User: The target is a TIR domain-containing protein from Rotaria.

Target sequence: MLQQQQQKHVMLSYEWQVQKLVLSIYDYLVEKQVPVWMDIKAGIPSDNLYEGIAEAVENSSCFVCFMTPDYQESDFCKQELQYAKQCNIPIIPLKLEENWSPTSWLGNEL

Starting minibinder: QRRSAEELLERYGSAESLREMLANAFANDPLVRRLRRQAEEELRELEAAGEDGSEELEERRRFVKVQVAFFRVQAEFAEELAQ

Predicted structure:
């Protein structure tokens, strides 16, 4: 555990329906040598996803959320964002729809 | 519900339209601009303290450098979308 690298990264949080877009951003960040974390690149098994996400949040310099109506409806994304706030990780909210604004729990967390 | 974001990608699935939306969000959103300005200012302060090589300051410097790197790459991405 003490031998584990503690590299901070930009964490990309998204609902799966925009994954192709987020992957394009991930690839660009990697090309520019920005440390970045994305769940499908981390190799986390689906039955261990909660532990992998918690570790990723704890090692984040910032938590980028790609906000869509589906992001707001996702209990999984909600748990990720709430944990990031609990860890005092800066949140970067990116709205992906011009004529939509977050409400409910997501509007309150921003 | 889970189809709405997929429909957004298909409707704006021209990469150009979606890239324009992201360029606006990355460059023009007032909150994003403020967060970038704050991170850049903090990095300048941390680098000005540079001879104090305390582990706490160095870790904070690394933390903020990643934030600034993200904002710079985000702005570059937006500029390339304008081409």
């Amino acid at each position: 555990m003490l031998q584990q690298q503690q590299q901070k990264h930009v964490m990309l949080s998204y609902e799966w329906q925009v994954q192709k877009l987020v992957l394009s951003i991930y690839d660009y960040l990697v090309e520019k040598q920005v440390p970045v974390w994305m769940d499908i690149k981390a190799g986390i098994p689906s039955d261990n996803l909660y532990e992998g996400i918690a570790e990723a949040v704890e090692n984040s310099s910032c938590f980028v959320c790609f906000m869509t109506p589906d992001y707001q409806e996702s209990d999984f994304c909600k748990q990720e964002l709430q944990y990031a706030k609990q860890c005092n990780i800066p949140i970067i909210p990116l709205k992906l729809e011009e004529n939509w604004s977050p409400t409910s729990w997501l509007g309150n967390e921003l | 519900q889970r189809r709405s974001a997929e429909e957004l990608l298909e409707r704006y699935g021209s990469a150009e339209s979606l890239r324009e939306m992201l360029a606006n969000a990355f460059a023009n959103d007032p909150l994003v601009r403020r967060l970038r300005r704050q991170a850049e200012e903090e990095l300048r302060e941390l680098e000005a303290a540079g001879e104090d090589g305390s582990e706490e300051l160095e870790e904070r410097r690394r933390f903020v450098k990643v934030q600034v790197a993200f904002f710079r790459v985000q702005a570059e991405f937006a500029e390339e979308l304008a081409q």

All structures and binding effects here are computed predictions, with no experimental measurement behind them.

What does Q67->L do in the binder's helix 4?

Reply: Q67 rests against target S61 and hydrogen-bonds to its backbone. The mutation is predicted to be very harmful. The model finds no reliable placement for the mutant, possibly because leucine's side chain cannot supply that hydrogen bond. The starting design stays.

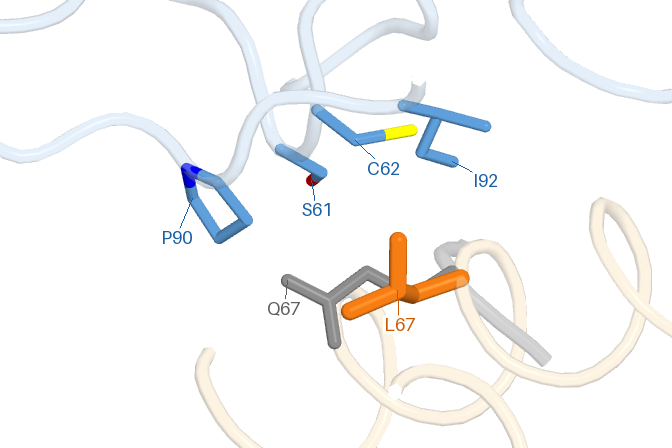
Q67->L overlaid on the earlier pose near target S61, C62, P90 and I92, with the old side chain gray, the new one orange and target residues blue. The close-ups each come from a single predicted structure, whose polar contacts are dashed; the text follows the consensus of the predictions, so the two can differ.

User: What about A5->L, F63->E and Q67->V together?

Reply: In helix 1, A5 grazes target Q17 and V18. In helix 4, F63 lies against target K8 and S61, and both its backbone and Q67 hydrogen-bond to S61. This mutant is far less likely to bind, by the model, and is dropped. Its position on the target is uncertain. Losing Q67 again may contribute, but the three effects cannot be separated.

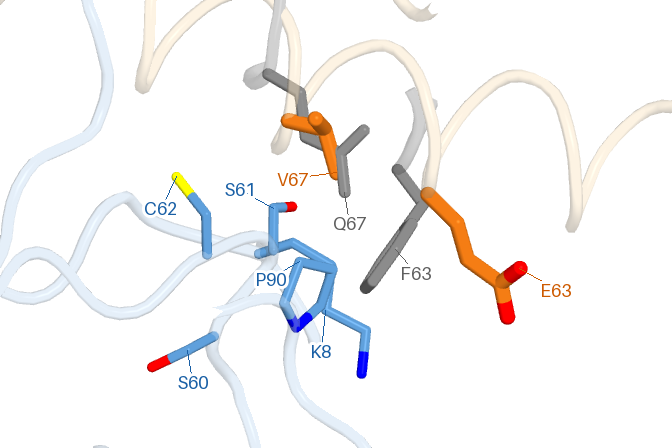
Q67->V and F63->E overlaid on the earlier pose, beside target K8, S61 and C62.

User: And L9->I with V66->D and Q67->K?

Reply: L9, in helix 1, has no lasting target contact. V66, in helix 4, touches target H9, P35 and S61, while Q67 bonds to the S61 backbone. The combination is predicted to be severely harmful and is not kept. No dependable complex emerges. Partly burying new charges could be costly, though no single mutation can be blamed.

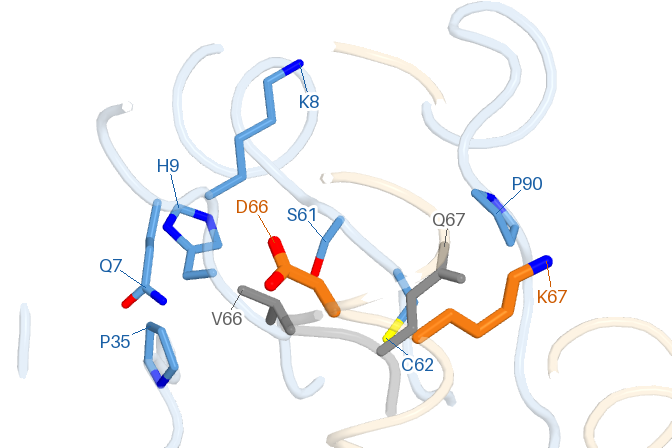
V66->D and Q67->K near target H9, P35, S61 and C62.

User: How does V66->Y fare alone?

Reply: It replaces the small, branched side chain nestled among target H9, P35 and S61. By the model, binding becomes much less likely, so valine stays. The mutant has no convincing bound arrangement, and a tyrosine ring may simply be too large for this spot.

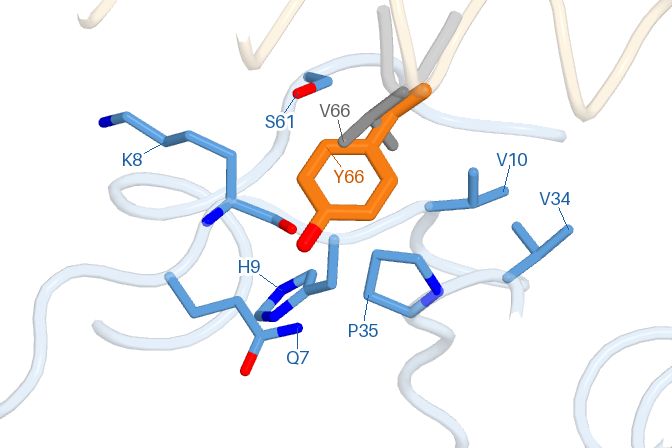
V66->Y overlaid on the earlier pose, near target H9, P35 and S61.

User: What happens with M21->I in helix 2?

Reply: M21 leans on target L96. This mutation is predicted to be helpful, and the mutant becomes the best design so far. I21 keeps the L96 contact, while binder Q67 gains one with target C62. Isoleucine is less flexible than methionine, so it may cover the same hydrophobic patch while giving up less freedom of movement.

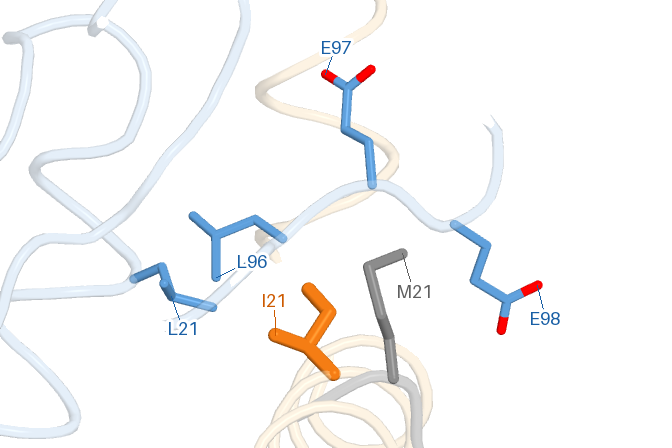
M21->I beside target L21, L96, E97 and E98.

User: With I21 in place, what does Q74->M do?

Reply: Q74, in helix 4, only brushes target I25 and L29. The model makes this mutant far more likely to bind, and M74 is carried forward. Methionine settles against both residues, although binder A25 loses contact with target L94. The likely gain comes from replacing a polar amide with a nonpolar chain that can mold itself to two hydrophobic neighbors.

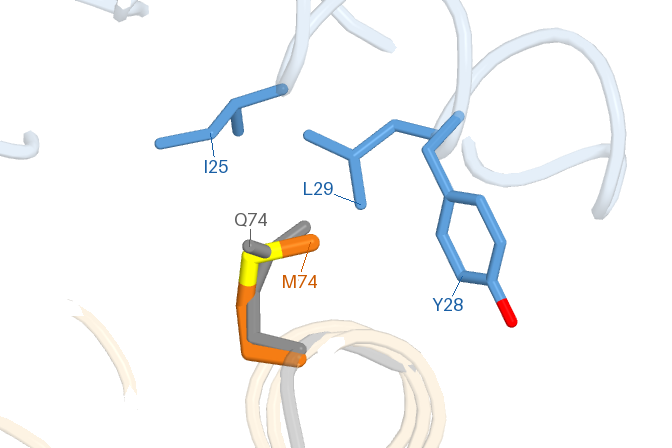
Q74->M beside target I25, Y28 and L29.

User: How about F63->K?

Reply: In the best design so far, F63 touches target S61 and P90. Lysine is predicted to be harmless but no improvement, so it is not adopted. K63 lies along target K8 and S61, and binder M74 loses target L29. Lysine's long hydrocarbon stem may stand in for the ring well enough.

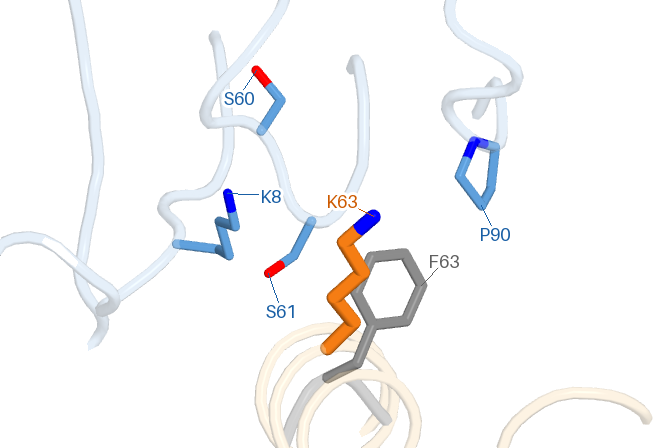
F63->K among target K8, S60, S61 and P90.

User: What does the model make of F71->V?

Reply: F71 reaches from helix 4 to target I92. The mutant is less likely to bind, by the model, and F71 stays. Valine makes no lasting target contact, presumably because it is too short. Binder Q67 also loses target C62, and binder V73 loses target L29. New contacts elsewhere, including a salt bridge from binder E59 to target K8, apparently do not compensate.

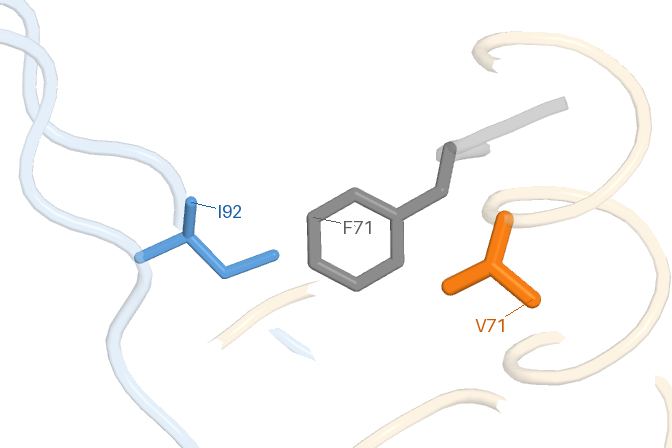
F71->V next to target I92.

User: And F63->W?

Reply: This enlarges the ring that sits against target S61 and P90. Predicted binding is essentially unchanged, so F63 remains. Tryptophan touches target K8 and S61, just as lysine does. Similar results from such different side chains suggest a permissive position.

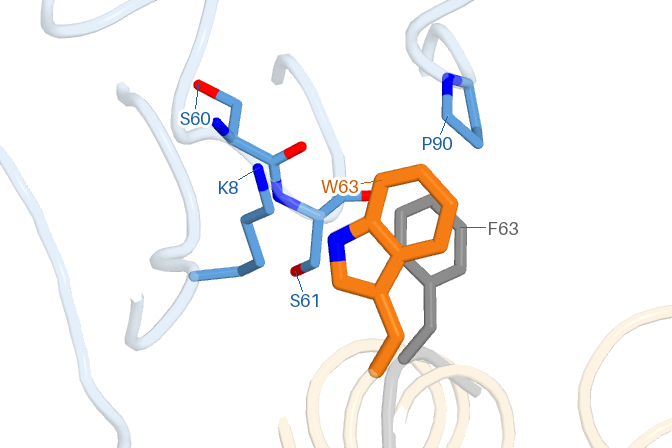
F63->W among target K8, S60, S61 and P90.

User: What if L31->I, Q67->K and F70->L are combined?

Reply: L31, in helix 3, touches target P93, and Q67 touches target C62. F70, in helix 4, sits among target V10, L29, V64 and I92. Together the mutations are predicted to be very harmful, and the mutant is set aside.

I31 and K67 keep those partners, but L70 reaches only V10 and L29. Among other shifts, binder F63 loses target S61 and binder M74 loses target L29. A less well filled hydrophobic pocket and the missing glutamine are both plausible causes, though neither is isolated here.

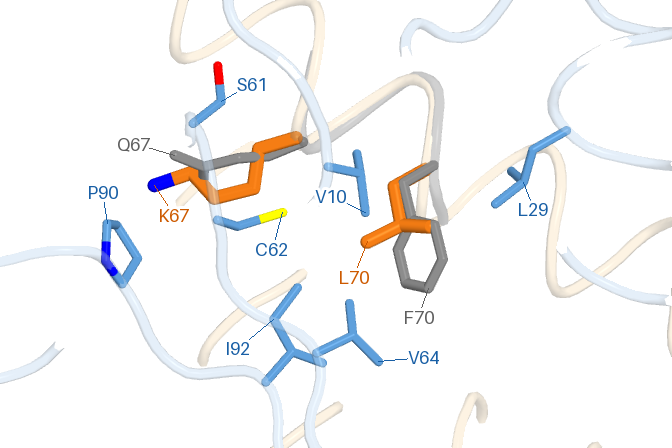
F70->L and Q67->K near target V10, L29, C62, V64 and I92.

User: What about L22->D in helix 2?

Reply: L22 makes only glancing contact with target I25. With aspartate, the design is much less likely to bind, by the model, so leucine is retained. D22 has no stable target contact, but that small loss hardly explains the result. A charge may be poorly tolerated near this nonpolar surface, or may disturb the binder's own fold.

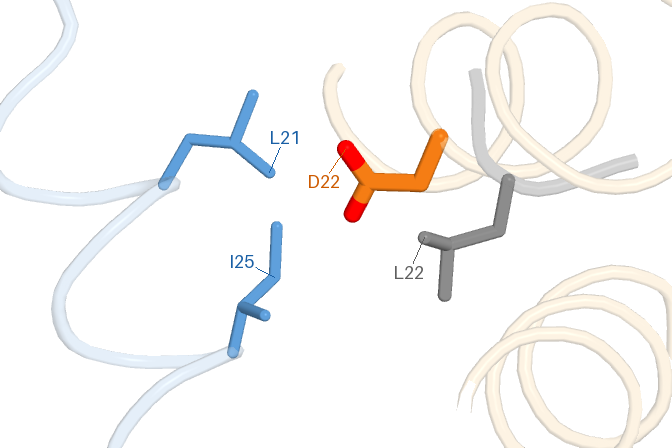
L22->D near target L21 and I25.

User: How does F70->V do by itself?

Reply: It removes the ring spanning target V10, L29, V64 and I92. The prediction is that this is strongly harmful, and F70 stays. Valine touches only V10. Binder V66 loses target P35 and binder M74 loses target L29, though some contacts form elsewhere. The pocket appears to need a large hydrophobic side chain, which also fits leucine's reduced reach.

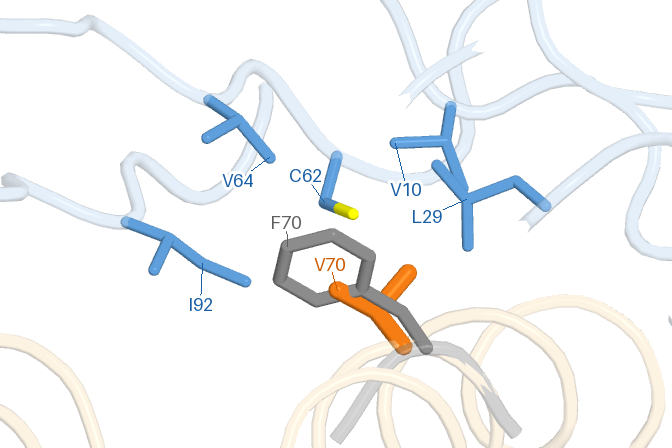
F70->V among target V10, L29, C62, V64 and I92.

User: What follows from N24->Y?

Reply: N24, in helix 2, hydrogen-bonds to target E98. By the model, the mutant is about as likely to bind as before, and it is not carried forward. Tyrosine lies against target K95 and E98 and hydrogen-bonds to K95, so it may just trade one polar interaction for another.

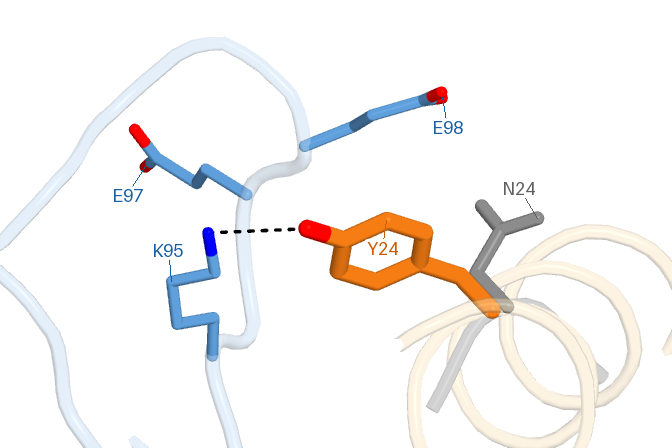
N24->Y beside target K95, E97 and E98.

User: And F77->T in helix 4?

Reply: F77 presses against target I25 and Y28. Threonine is predicted to be highly harmful, so the ring is kept. T77 touches Y28 and hydrogen-bonds to it, but no longer reaches I25. Binder E80 loses its bond and packing with Y28, and binder V73 loses target L29. The new hydrogen bond seems a poor substitute for broad hydrophobic coverage.

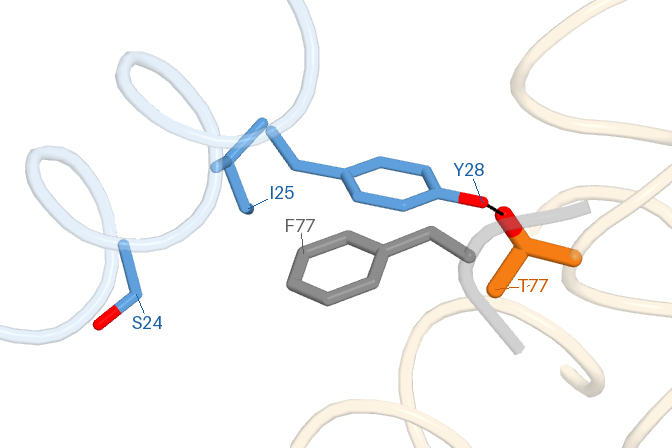
F77->T beside target S24, I25 and Y28.

User: What does L9->A do?

Reply: L9 has no persistent partner on the target. Trimming it is predicted to be harmless, with no clear benefit, and the best design so far is unchanged. A9 also stays clear of the target. Binder Y12 gains contact with target T68 and a hydrogen bond to target D70, and binder L22 meets target F66, but these additions appear to count for little.

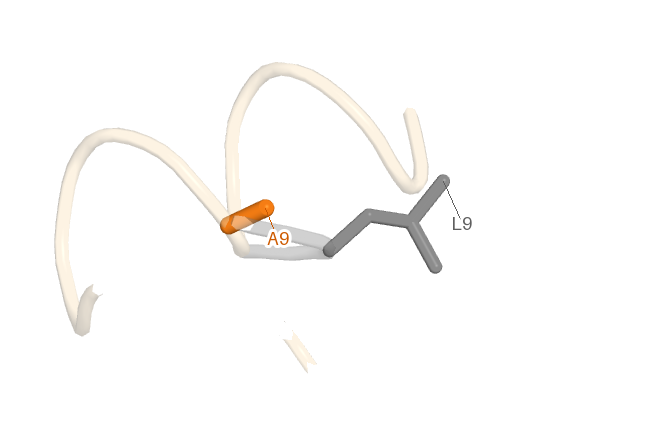
L9->A with the old binder overlaid on the new pose, and no target residue near enough to draw.

User: What about L9->A together with E20->R and L31->I?

Reply: Neither L9 nor E20, in helix 2, holds a target contact, while L31 rests on target P93. This mutant is more likely to bind, by the model, and all three mutations are carried forward. A9 remains out of contact, R20 skims target E98, and I31 still meets P93.

These contacts do not explain the gain, although a positive charge might suit the acidic loop around E98. L9->A is neutral alone and the other two are never tested singly, so the credit belongs to the combination.

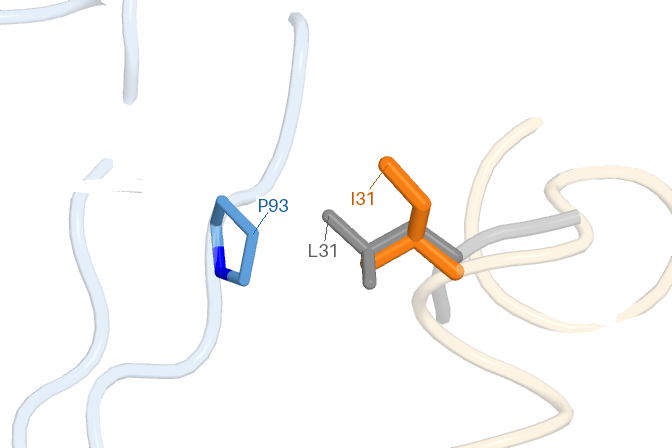
L31->I next to target P93.

User: On that design, how does V66->I fare?

Reply: V66 still touches target H9, P35 and S61. The swap is predicted to be harmless without helping, so valine stays. Isoleucine keeps P35 and S61 and exchanges H9 for target K8. The site seems to have room for one more carbon, though not for tyrosine's ring.

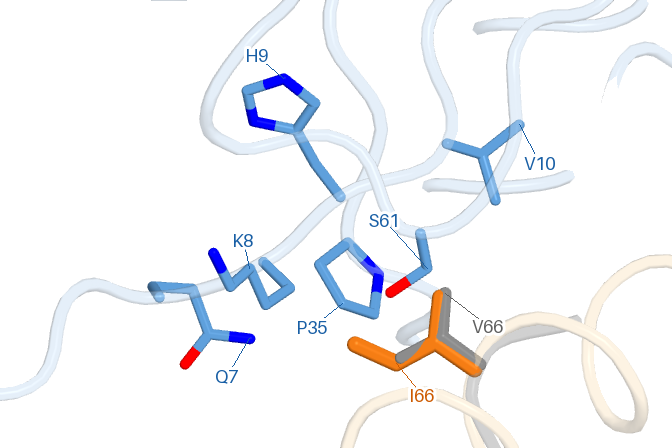
V66->I near target K8, H9, P35 and S61.

User: And E76->D?

Reply: E76, in helix 4, forms a salt bridge with target K32. Modelled binding stays about the same, and E76 is retained. The shorter aspartate loses the bridge and only grazes target Y28. That bridge may contribute little, as is common for charge pairs exposed to water.

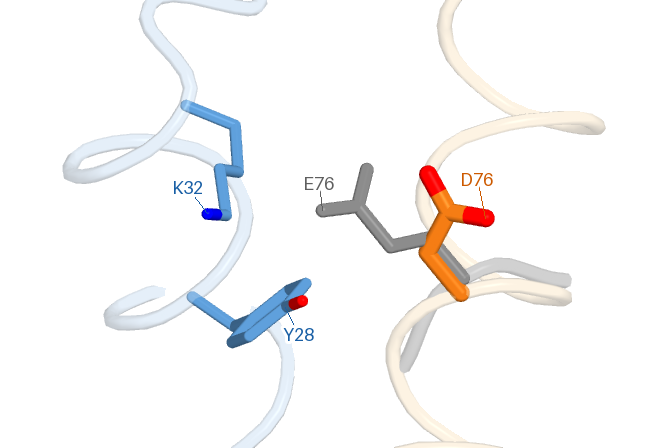
E76->D near target Y28 and K32.

User: Which design comes out best, and what does this target want from a binder?

Reply: The best design carries L9->A, E20->R, M21->I, L31->I and Q74->M. By the model, it is far more likely to bind than the starting design, and its interface is predicted with confidence.

Final sequence: QRRSAEELAERYGSAESLRRILANAFANDPIVRRLRRQAEEELRELEAAGEDGSEELEERRRFVKVQVAFFRVMAEFAEELAQ

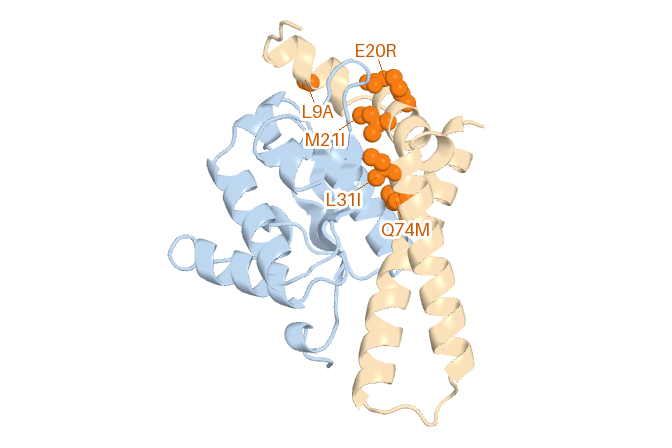
The whole final complex, with the target pale blue, the binder pale orange and side chains that differ from the start as orange spheres.

The predictions favor a broad hydrophobic face on binder helix 4. F70 fills the pocket of target V10, L29, V64 and I92, F71 reaches target I92, and F77 covers target I25 and Y28. Shrinking any of these rings is predicted to be harmful. Between them, position 74 does much better with methionine than glutamine against target I25 and L29. Toward the start of that face, the predictions favor a small branched residue at 66 and glutamine at 67, which can hydrogen-bond to the backbone of target S61.

On binder helix 2, they favor isoleucine at 21 against target L96 and leucine at 22 near target I25. Binder A9, R20 and I31 are supported only as a set, while positions 24, 63 and 76 tolerate the single substitutions tried. Besides smaller residues at 70, 71 and 77, the predictions argue against replacing Q67, crowding position 66 with a ring, or putting an acidic residue at 22.